How does a binder grip a surface where arginines and histidines on β-strands lie beside a helix bearing hydroxyl, aliphatic and acidic groups? Each polar group that gives up water needs a partner, and each nonpolar patch needs a matching shape. This is the problem that toxin HicA, from the Parcubacteria group, poses for a nanobody.

Target sequence: MPKQKPLSGKEVIKIFESHGFQIKRSVGSHVRLTLFQDGNSYHITIPLHDELKKGTLHSIIKDFELSFGKEETNKWFFN

Starting nanobody: QVQLVESGGGLVQVGGSLRLSCVVSGSFSDLAVMGWYRQAPGKRREMVADISYDGDTDYAGSVKGRFTISRDNAKKTSYLQMNNVKPEDTGVYYCRLESMRLYWGQGTQVTVSS

Here is the predicted structure of the unmutated complex.
């Protein structure tokens, strides 16, 4: 089984930005990202931690996969 | 299919308290943000409060110290405790879920009377 990369909030934000998401605003220790595509908007909130908790990263990966599919998800989030 | 159902709206006297609830059904992101917006007649819908999945909150300046947002993730529910209400708090209150998509409830009326 491939294993999740240990990633920071900043690294995850850059992955989402490279896929068209833009920072909408920061709230506390969280960054809210938005993607506008084909008349739709997509939203995700990423905590700004130096090392994301495993469960939090799992939830982020699940949301990313819904947007970009398994192969792209494996490329960016798994070794 | 995400659905949001507000409850708890109604008539409240100036200086009184009211508690709004929003129950979310359907499948949504573990990272979803729950929030409350309001719209007074003739005005734009404005943010009142929101709360992240892990408890970080944000408030409009006009409600800080008077309103408290909270959530119960097990019940998929957010709450807005409205204390020391003012006439300016009158409006339709909408719950909002930010879960990859934005979802809105149908709204519940809050009327502050003197």
């Amino acid at each position: 089984m491939p294993k999740q990369k240990p990633l920071s909030g900043k690294e995850v934000i850059k992955i989402f930005e490279s896929h068209g998401f833009q920072i909408k605003r920061s709230v506390g220790s969280h960054v809210r990202l938005t993607l506008f595509q084909d008349g739709n908007s997509y939203h995700i909130t990423i905590p700004l931690h130096d090392e994301l908790k495993k469960g939090t990263l799992h939830s982020i990966i699940k949301d990313f996969e819904l947007s970009f599919g398994k192969e792209e998800t494996n490329k960016w989030f798994f070794n | 299919q995400v659905q949001l159902v507000e409850s708890g709206g109604g008539l409240v006297q100036v200086g009184g308290s009211l508690r709004l609830s929003c129950v979310v059904s359907g499948s949504f992101s573990d990272l979803a943000v729950m929030g409350w917006y309001r719209q007074a007649p003739g005005k734009r819908r404005e943010m009142v409060a929101d709360i992240s999945y892990d408890g970080d909150t944000d408030y409009a300046g006009s409600v800080k110290g008077r309103f408290t947002i909270s959530r119960d993730n097990a019940k998929k529910t957010s709450y807005l405790q409205m204390n020391n209400v003012k006439p300016e708090d009158t409006g339709v209150y909408y719950c909002r879920l930010e879960s990859m998509r934005l979802y809105w409830g149908q709204g519940t009326q809050v009327t502050v009377s003197s």

All structures and outcomes here are computed rather than measured, so real binding may differ. Numbering is sequential along each chain and follows no antibody scheme. Mutations are always in the nanobody, and each variant is compared with the template, the best design so far.

## Neighbors in CDR1

Q: What happens with Asp30 to Lys and Leu31 to His?

A: The variant scores far below the template and has no reliable pose. Asp30 forms a salt bridge with target Lys62, while Leu31 rests against target Ile44, Ser59 and Ile60. Charge reversal and a polar ring among aliphatic groups are both plausible causes.

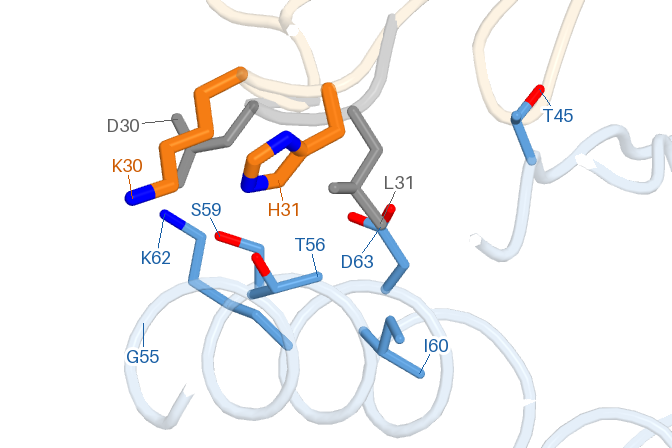
Asp30 to Lys and Leu31 to His, overlaid on the template's pose near target Ser59, Ile60 and Lys62, with old side chains gray, new ones orange and target residues blue. In every panel, a dashed line is a polar contact in that particular model; the text counts only contacts that most of the models share.

## Arginine and proline

Q: How about Ser52 to Arg in CDR2 with Arg96 to Pro in CDR3?

A: Predicted binding is sharply reduced, and the placement becomes uncertain. Ser52 lies against target His30, where arginine may not fit. Proline removes a positive charge near target Lys24, but could distort the nanobody's backbone.

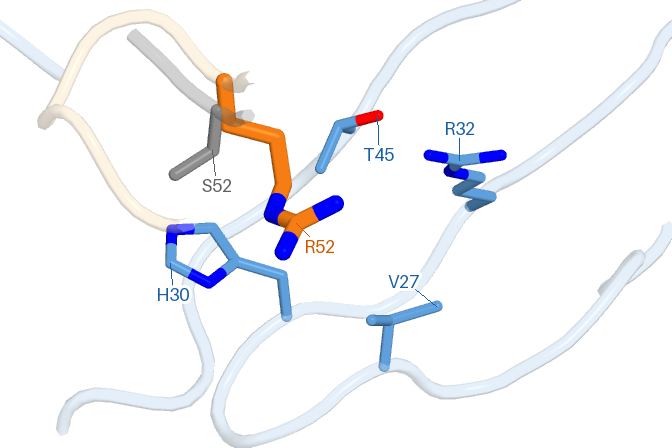
Ser52 to Arg, near target Val27, His30, Arg32 and Thr45.

## Beside the histidines

Q: What follows from Asp56 to Phe in CDR2 and Leu102 to Glu in CDR3?

A: Predicted binding is improved, and both mutations enter the template. Phe56 gives up aspartate's hydrogen bonds to target Ser29 and His30 but still lies against His30. Glu102 only grazes target Ser41 and His43, losing leucine's packing against the latter. An aromatic ring may be cheaper to bury beside His30 than a carboxylate, though either mutation could be responsible.

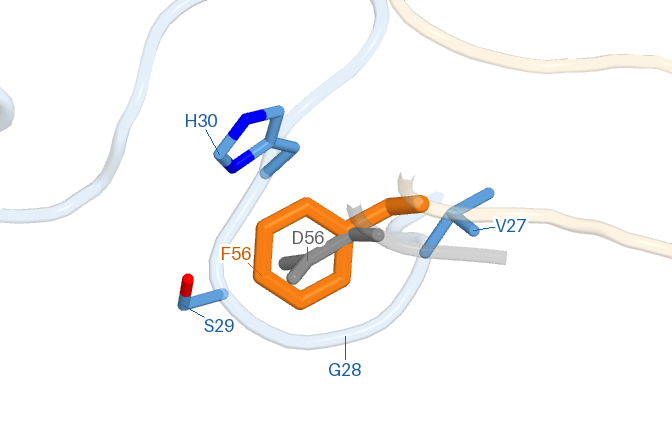
Asp56 to Phe, beside target Val27, Ser29 and His30.

## Aliphatic replacements

Q: Suppose we take Val33 to Ile in CDR1 and Asp54 to Ala in CDR2?

A: The pair is computed to be strongly unfavorable, with no trustworthy pose. Alanine cannot reproduce Asp54's hydrogen bond to target His30, and isoleucine may crowd the spot where Val33 meets target Arg32.

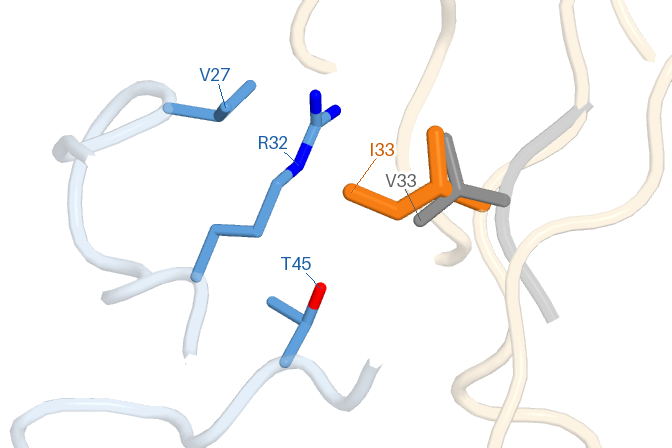
Val33 to Ile, near target Val27, Arg32 and Thr45.

## Branching and ring size

Q: What do Leu31 to Ile in CDR1 and Tyr53 to Trp in CDR2 do?

A: They are expected to enhance affinity, and both are carried forward. Ile31 keeps leucine's contacts with target Ile44, Ser59 and Ile60. Where Tyr53 merely brushes the surface, Trp53 settles against target Thr45 and Pro47, suggesting that the larger ring covers them better. The gain comes despite losing Asp30's hydrogen bond to target Ser59 and Val33's packing against target Arg32.

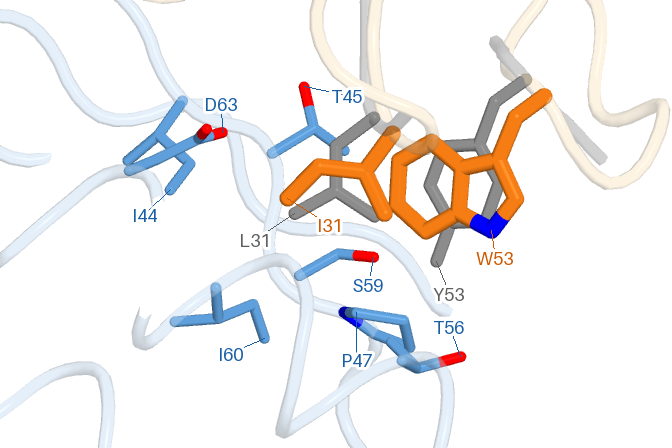
Leu31 to Ile and Tyr53 to Trp, with target Ile44, Thr45, Pro47, Ser59 and Ile60.

## A pair of hydroxyls

Q: Where do Trp53 to Tyr and Glu102 to Ser leave us?

A: This variant scores far below the template. Tyr53 hydrogen-bonds to target Thr56 but surrenders the packing against Thr45 and Pro47, while Ser102 stays marginal beside target His43. A hydrogen bond may be poor payment for a broad ring contact, although serine could share the blame.

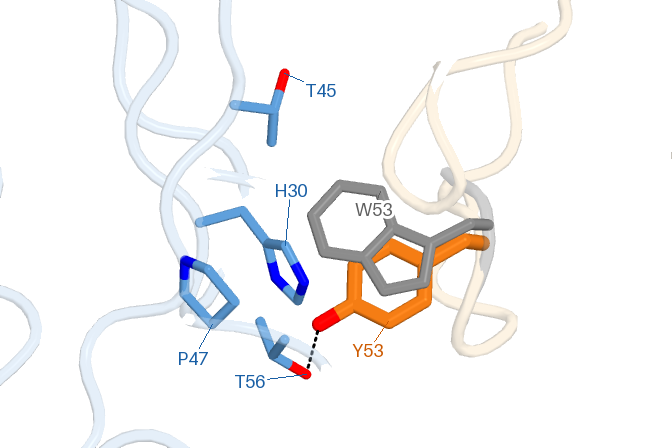
Trp53 to Tyr, near target Thr45, Pro47 and Thr56.

## Beta-branched side chains

Q: And Ser52 to Thr with Glu102 to Ile?

A: Predicted binding is essentially unchanged, so the template stays. Thr52 and Ile102 turn glancing contacts into packing against target His30 and His43, respectively. Meanwhile, the nanobody loses Asp54's packing against His30 and a hydrogen bond from Arg96 to His43, so gains and losses may cancel.

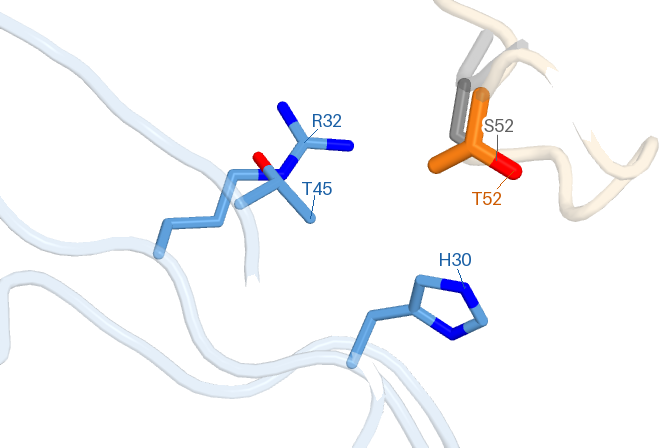
Ser52 to Thr, beside target His30, Arg32 and Thr45.

## Serine for aspartate

Q: What is the effect of Asp30 to Ser and Asp50 to Ser?

A: They are expected to reduce affinity. Ser30 gains a hydrogen bond to target Ser59, which Asp30 now hardly reaches. In CDR2, however, Asp50 bridges target Arg25 and Arg32, whereas Ser50 holds no lasting contact. Losing that charge pairing is the likelier cause.

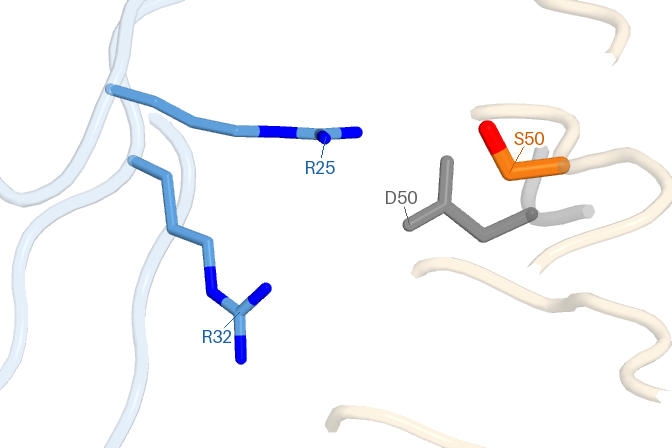
Asp50 to Ser, facing target Arg25 and Arg32.

## Glycine and phenylalanine

Q: How do Asp58 to Gly in CDR2 and Glu102 to Phe fare?

A: Predicted binding is greatly reduced. Gly58 loses aspartate's salt bridge to target Arg25 and its packing against Val27, and nanobody Asp50 also lets go of Arg25. Phe102 leans on target His43 and nanobody Glu98 pairs with target Arg32, but these additions apparently cannot make up for abandoning Arg25.

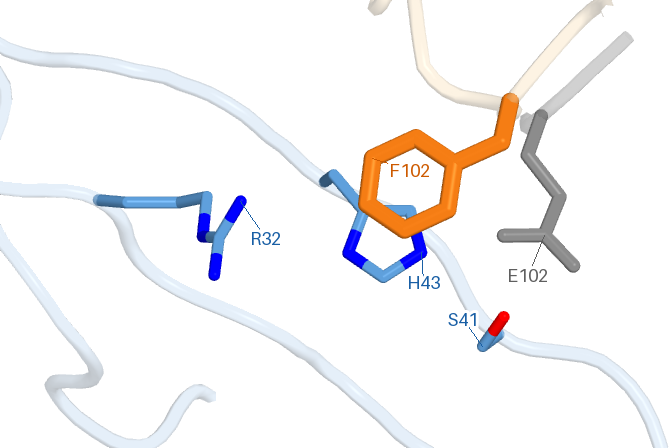
Glu102 to Phe, near target Arg32, Ser41 and His43.

## Aspartates in CDR1 and CDR2

Q: What comes of Val33 to Asp and Phe56 to Asp?

A: The combination is computed to be very unfavorable. Asp33 hydrogen-bonds to target Thr45, which valine only skims, and Asp56 adds a hydrogen bond to target His30. Yet the phenyl ring is gone, nanobody Trp53 shifts from target Thr45 to Thr56, and nanobody Arg101 leaves target Tyr42. Lost packing and the cost of desolvating carboxylates may outweigh the new bonds.

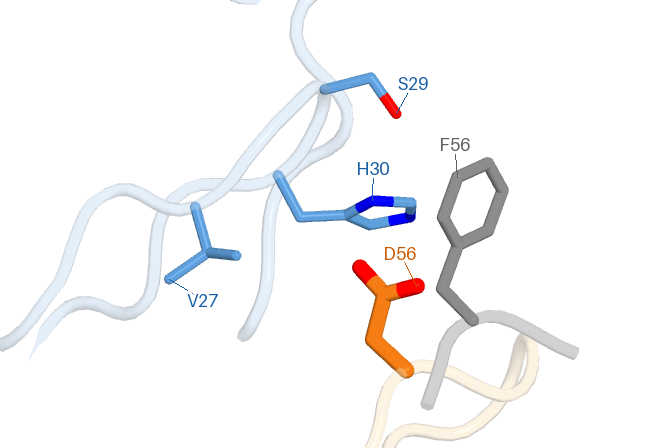
Phe56 to Asp, beside target Val27, Ser29 and His30.

## Side-chain length

Q: What about Asp50 to Glu with Glu98 to Asn in CDR3?

A: The variant scores below the template. Glu50 retains the salt bridges to target Arg25 and Arg32, and Asn98 still rests on target His43. That histidine loses its hydrogen bond with nanobody Arg96 but gains a backbone one with nanobody Ser99. These contacts do not readily explain the decline.

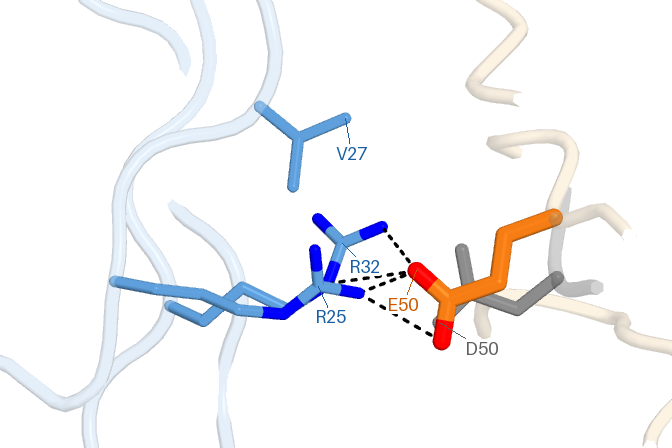
Asp50 to Glu, with target Arg25, Val27 and Arg32.

## Aspartate and glycine

Q: What should we expect from Phe56 to Asp and Glu102 to Gly?

A: Predicted binding is much reduced, and no dependable pose emerges. The ring against target His30 disappears, and glycine may loosen CDR3 even though Glu102 makes little contact.

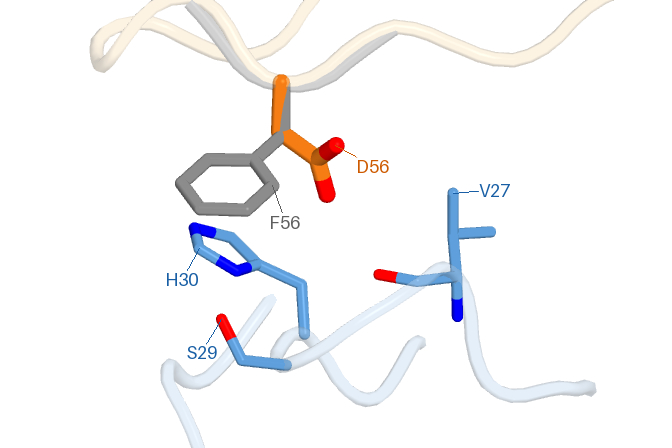
Phe56 to Asp, overlaid on the template's pose near target Val27, Ser29 and His30.

## Exchanging acids

Q: Do Asp50 to Glu and Glu102 to Asp, which conserve charge, make a difference?

A: Yes, they are computed to be unfavorable. Glu50 again bridges target Arg25 and Arg32. Asp102 gains a hydrogen bond to target His43, while nanobody Arg96 loses its own and approaches target Arg32, a like charge. Both Glu50 variants decline, hinting that the shorter acid fits better, but neither isolates it.

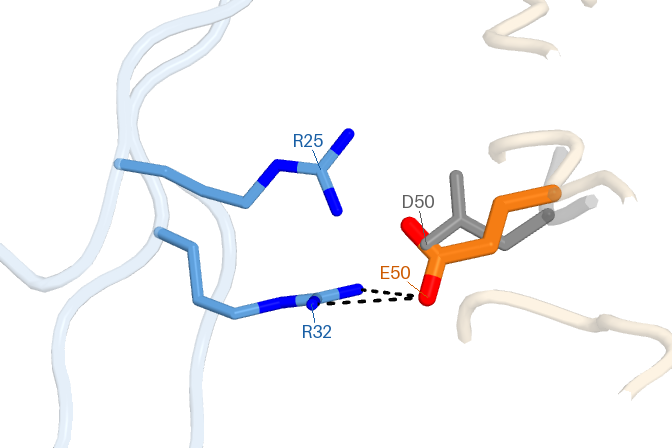
Asp50 to Glu, facing target Arg25 and Arg32.

## Rings in CDR1 and CDR3

Q: How does the design respond to Ile31 to Trp and Glu102 to His?

A: It scores far below the template and cannot be placed with confidence. Ile31 nestles against target Ile44, Ser59 and Ile60, where an indole may be too bulky. Histidine's contribution at the peripheral position 102 is unclear.

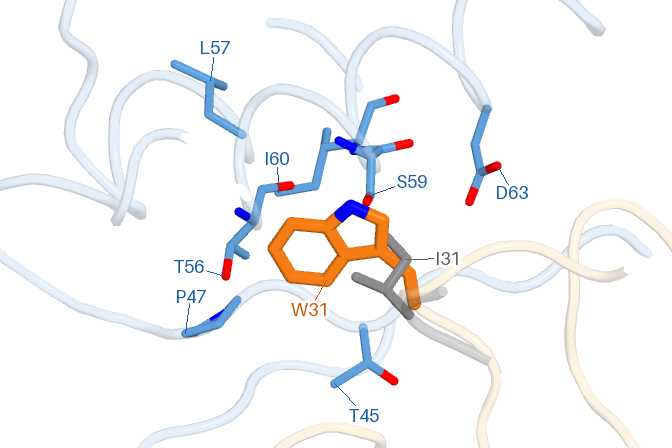
Ile31 to Trp, overlaid on the template's pose near target Thr56, Ser59, Ile60 and Asp63.

## An amide and an amine

Q: What happens with Asp54 to Asn and Glu102 to Lys?

A: They are expected to reduce affinity greatly, and the pose is unresolved. Asparagine may be a weaker partner for target His30 than Asp54, and lysine replaces an acid near target His43. Both make the nanobody more positive, which probably suits this basic surface poorly.

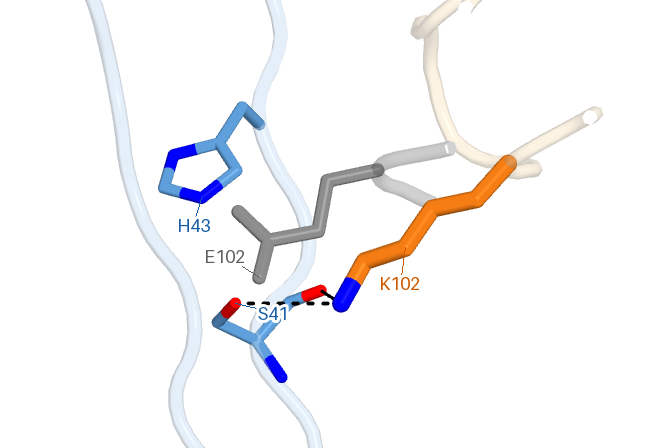
Glu102 to Lys, near target Ser41 and His43.

## The CDR2 aromatics

Q: Suppose Trp53 to Tyr is paired with Phe56 to Asp?

A: Predicted binding is strongly reduced. Tyr53 hydrogen-bonds to target Thr56, and Asp56 to target Ser29 and His30. However, tryptophan's contacts with target Thr45 and Pro47 are gone, as is the ring against His30. Again, aromatic packing seems worth more than extra hydrogen bonds.

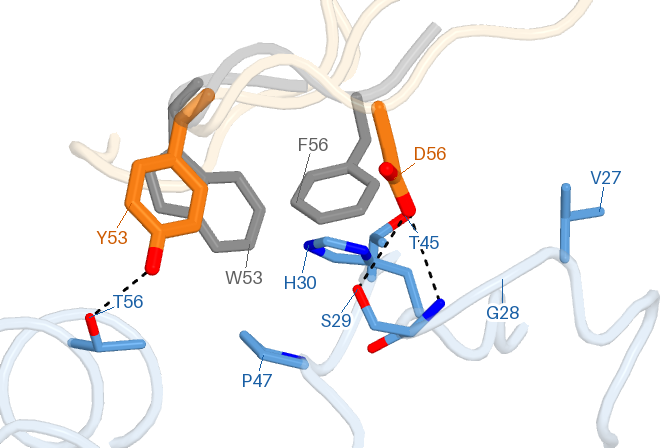
Trp53 to Tyr and Phe56 to Asp, with target Ser29, His30, Thr45, Pro47 and Thr56.

## Leucine and aspartate

Q: And if Ile31 to Leu accompanies Phe56 to Asp?

A: The result scores below the template. Leu31 touches the same target residues as isoleucine, while Asp56 replaces the ring and hydrogen-bonds to target His30 and the backbone of target Ser29. The decline is milder than in the previous variant, consistent with a benefit from keeping Trp53, though position 31 also differs.

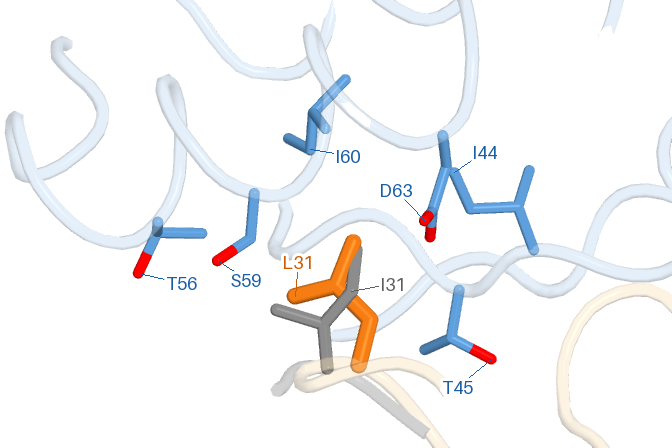
Ile31 to Leu, against target Ile44, Ser59 and Ile60.

## What HicA asks of a binder

The best design carries Leu31 to Ile, Tyr53 to Trp, Asp56 to Phe and Leu102 to Glu. It scores far above the start, and its interface is predicted with confidence.

Final nanobody: QVQLVESGGGLVQVGGSLRLSCVVSGSFSDIAVMGWYRQAPGKRREMVADISWDGFTDYAGSVKGRFTISRDNAKKTSYLQMNNVKPEDTGVYYCRLESMREYWGQGTQVTVSS

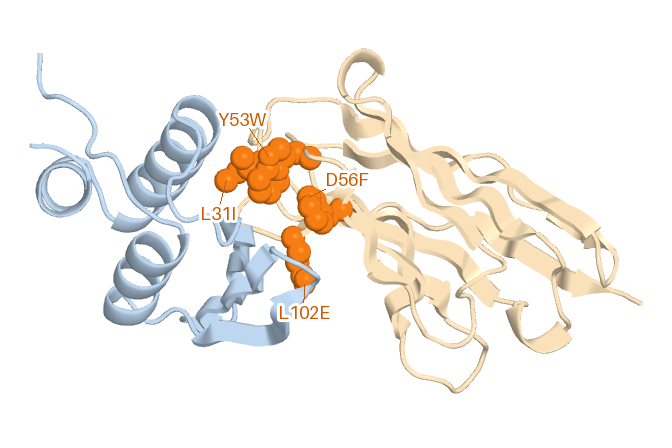
The final complex, with the target pale blue, the nanobody pale orange and side chains that differ from the start as orange spheres.

Because the mutations come in pairs, preferences at single positions remain inferences. The predictions favor a medium-sized aliphatic residue at nanobody position 31 against target Ile44 and Ile60, tryptophan at 53 over target Thr45 and Pro47, and phenylalanine at 56 against target His30. They also favor well-placed acids: Asp50 for target Arg25 and Arg32, Asp58 for Arg25, and Asp54 for His30.

In CDR3, Met100 pairs its backbone with target His43, Arg96 and Glu98 contact the same histidine, and Arg101 lies against target Tyr42. Nanobody Ser29 hydrogen-bonds to target Asp63. These positions are little tested or untested, while position 102 is peripheral and accepts isoleucine, at least alongside Thr52.

The predictions argue against bulky or polar rings at 31, removing the acids at 50, 54 and 58, making the interface more positive, and trading the CDR2 aromatic contacts for additional hydrogen bonds.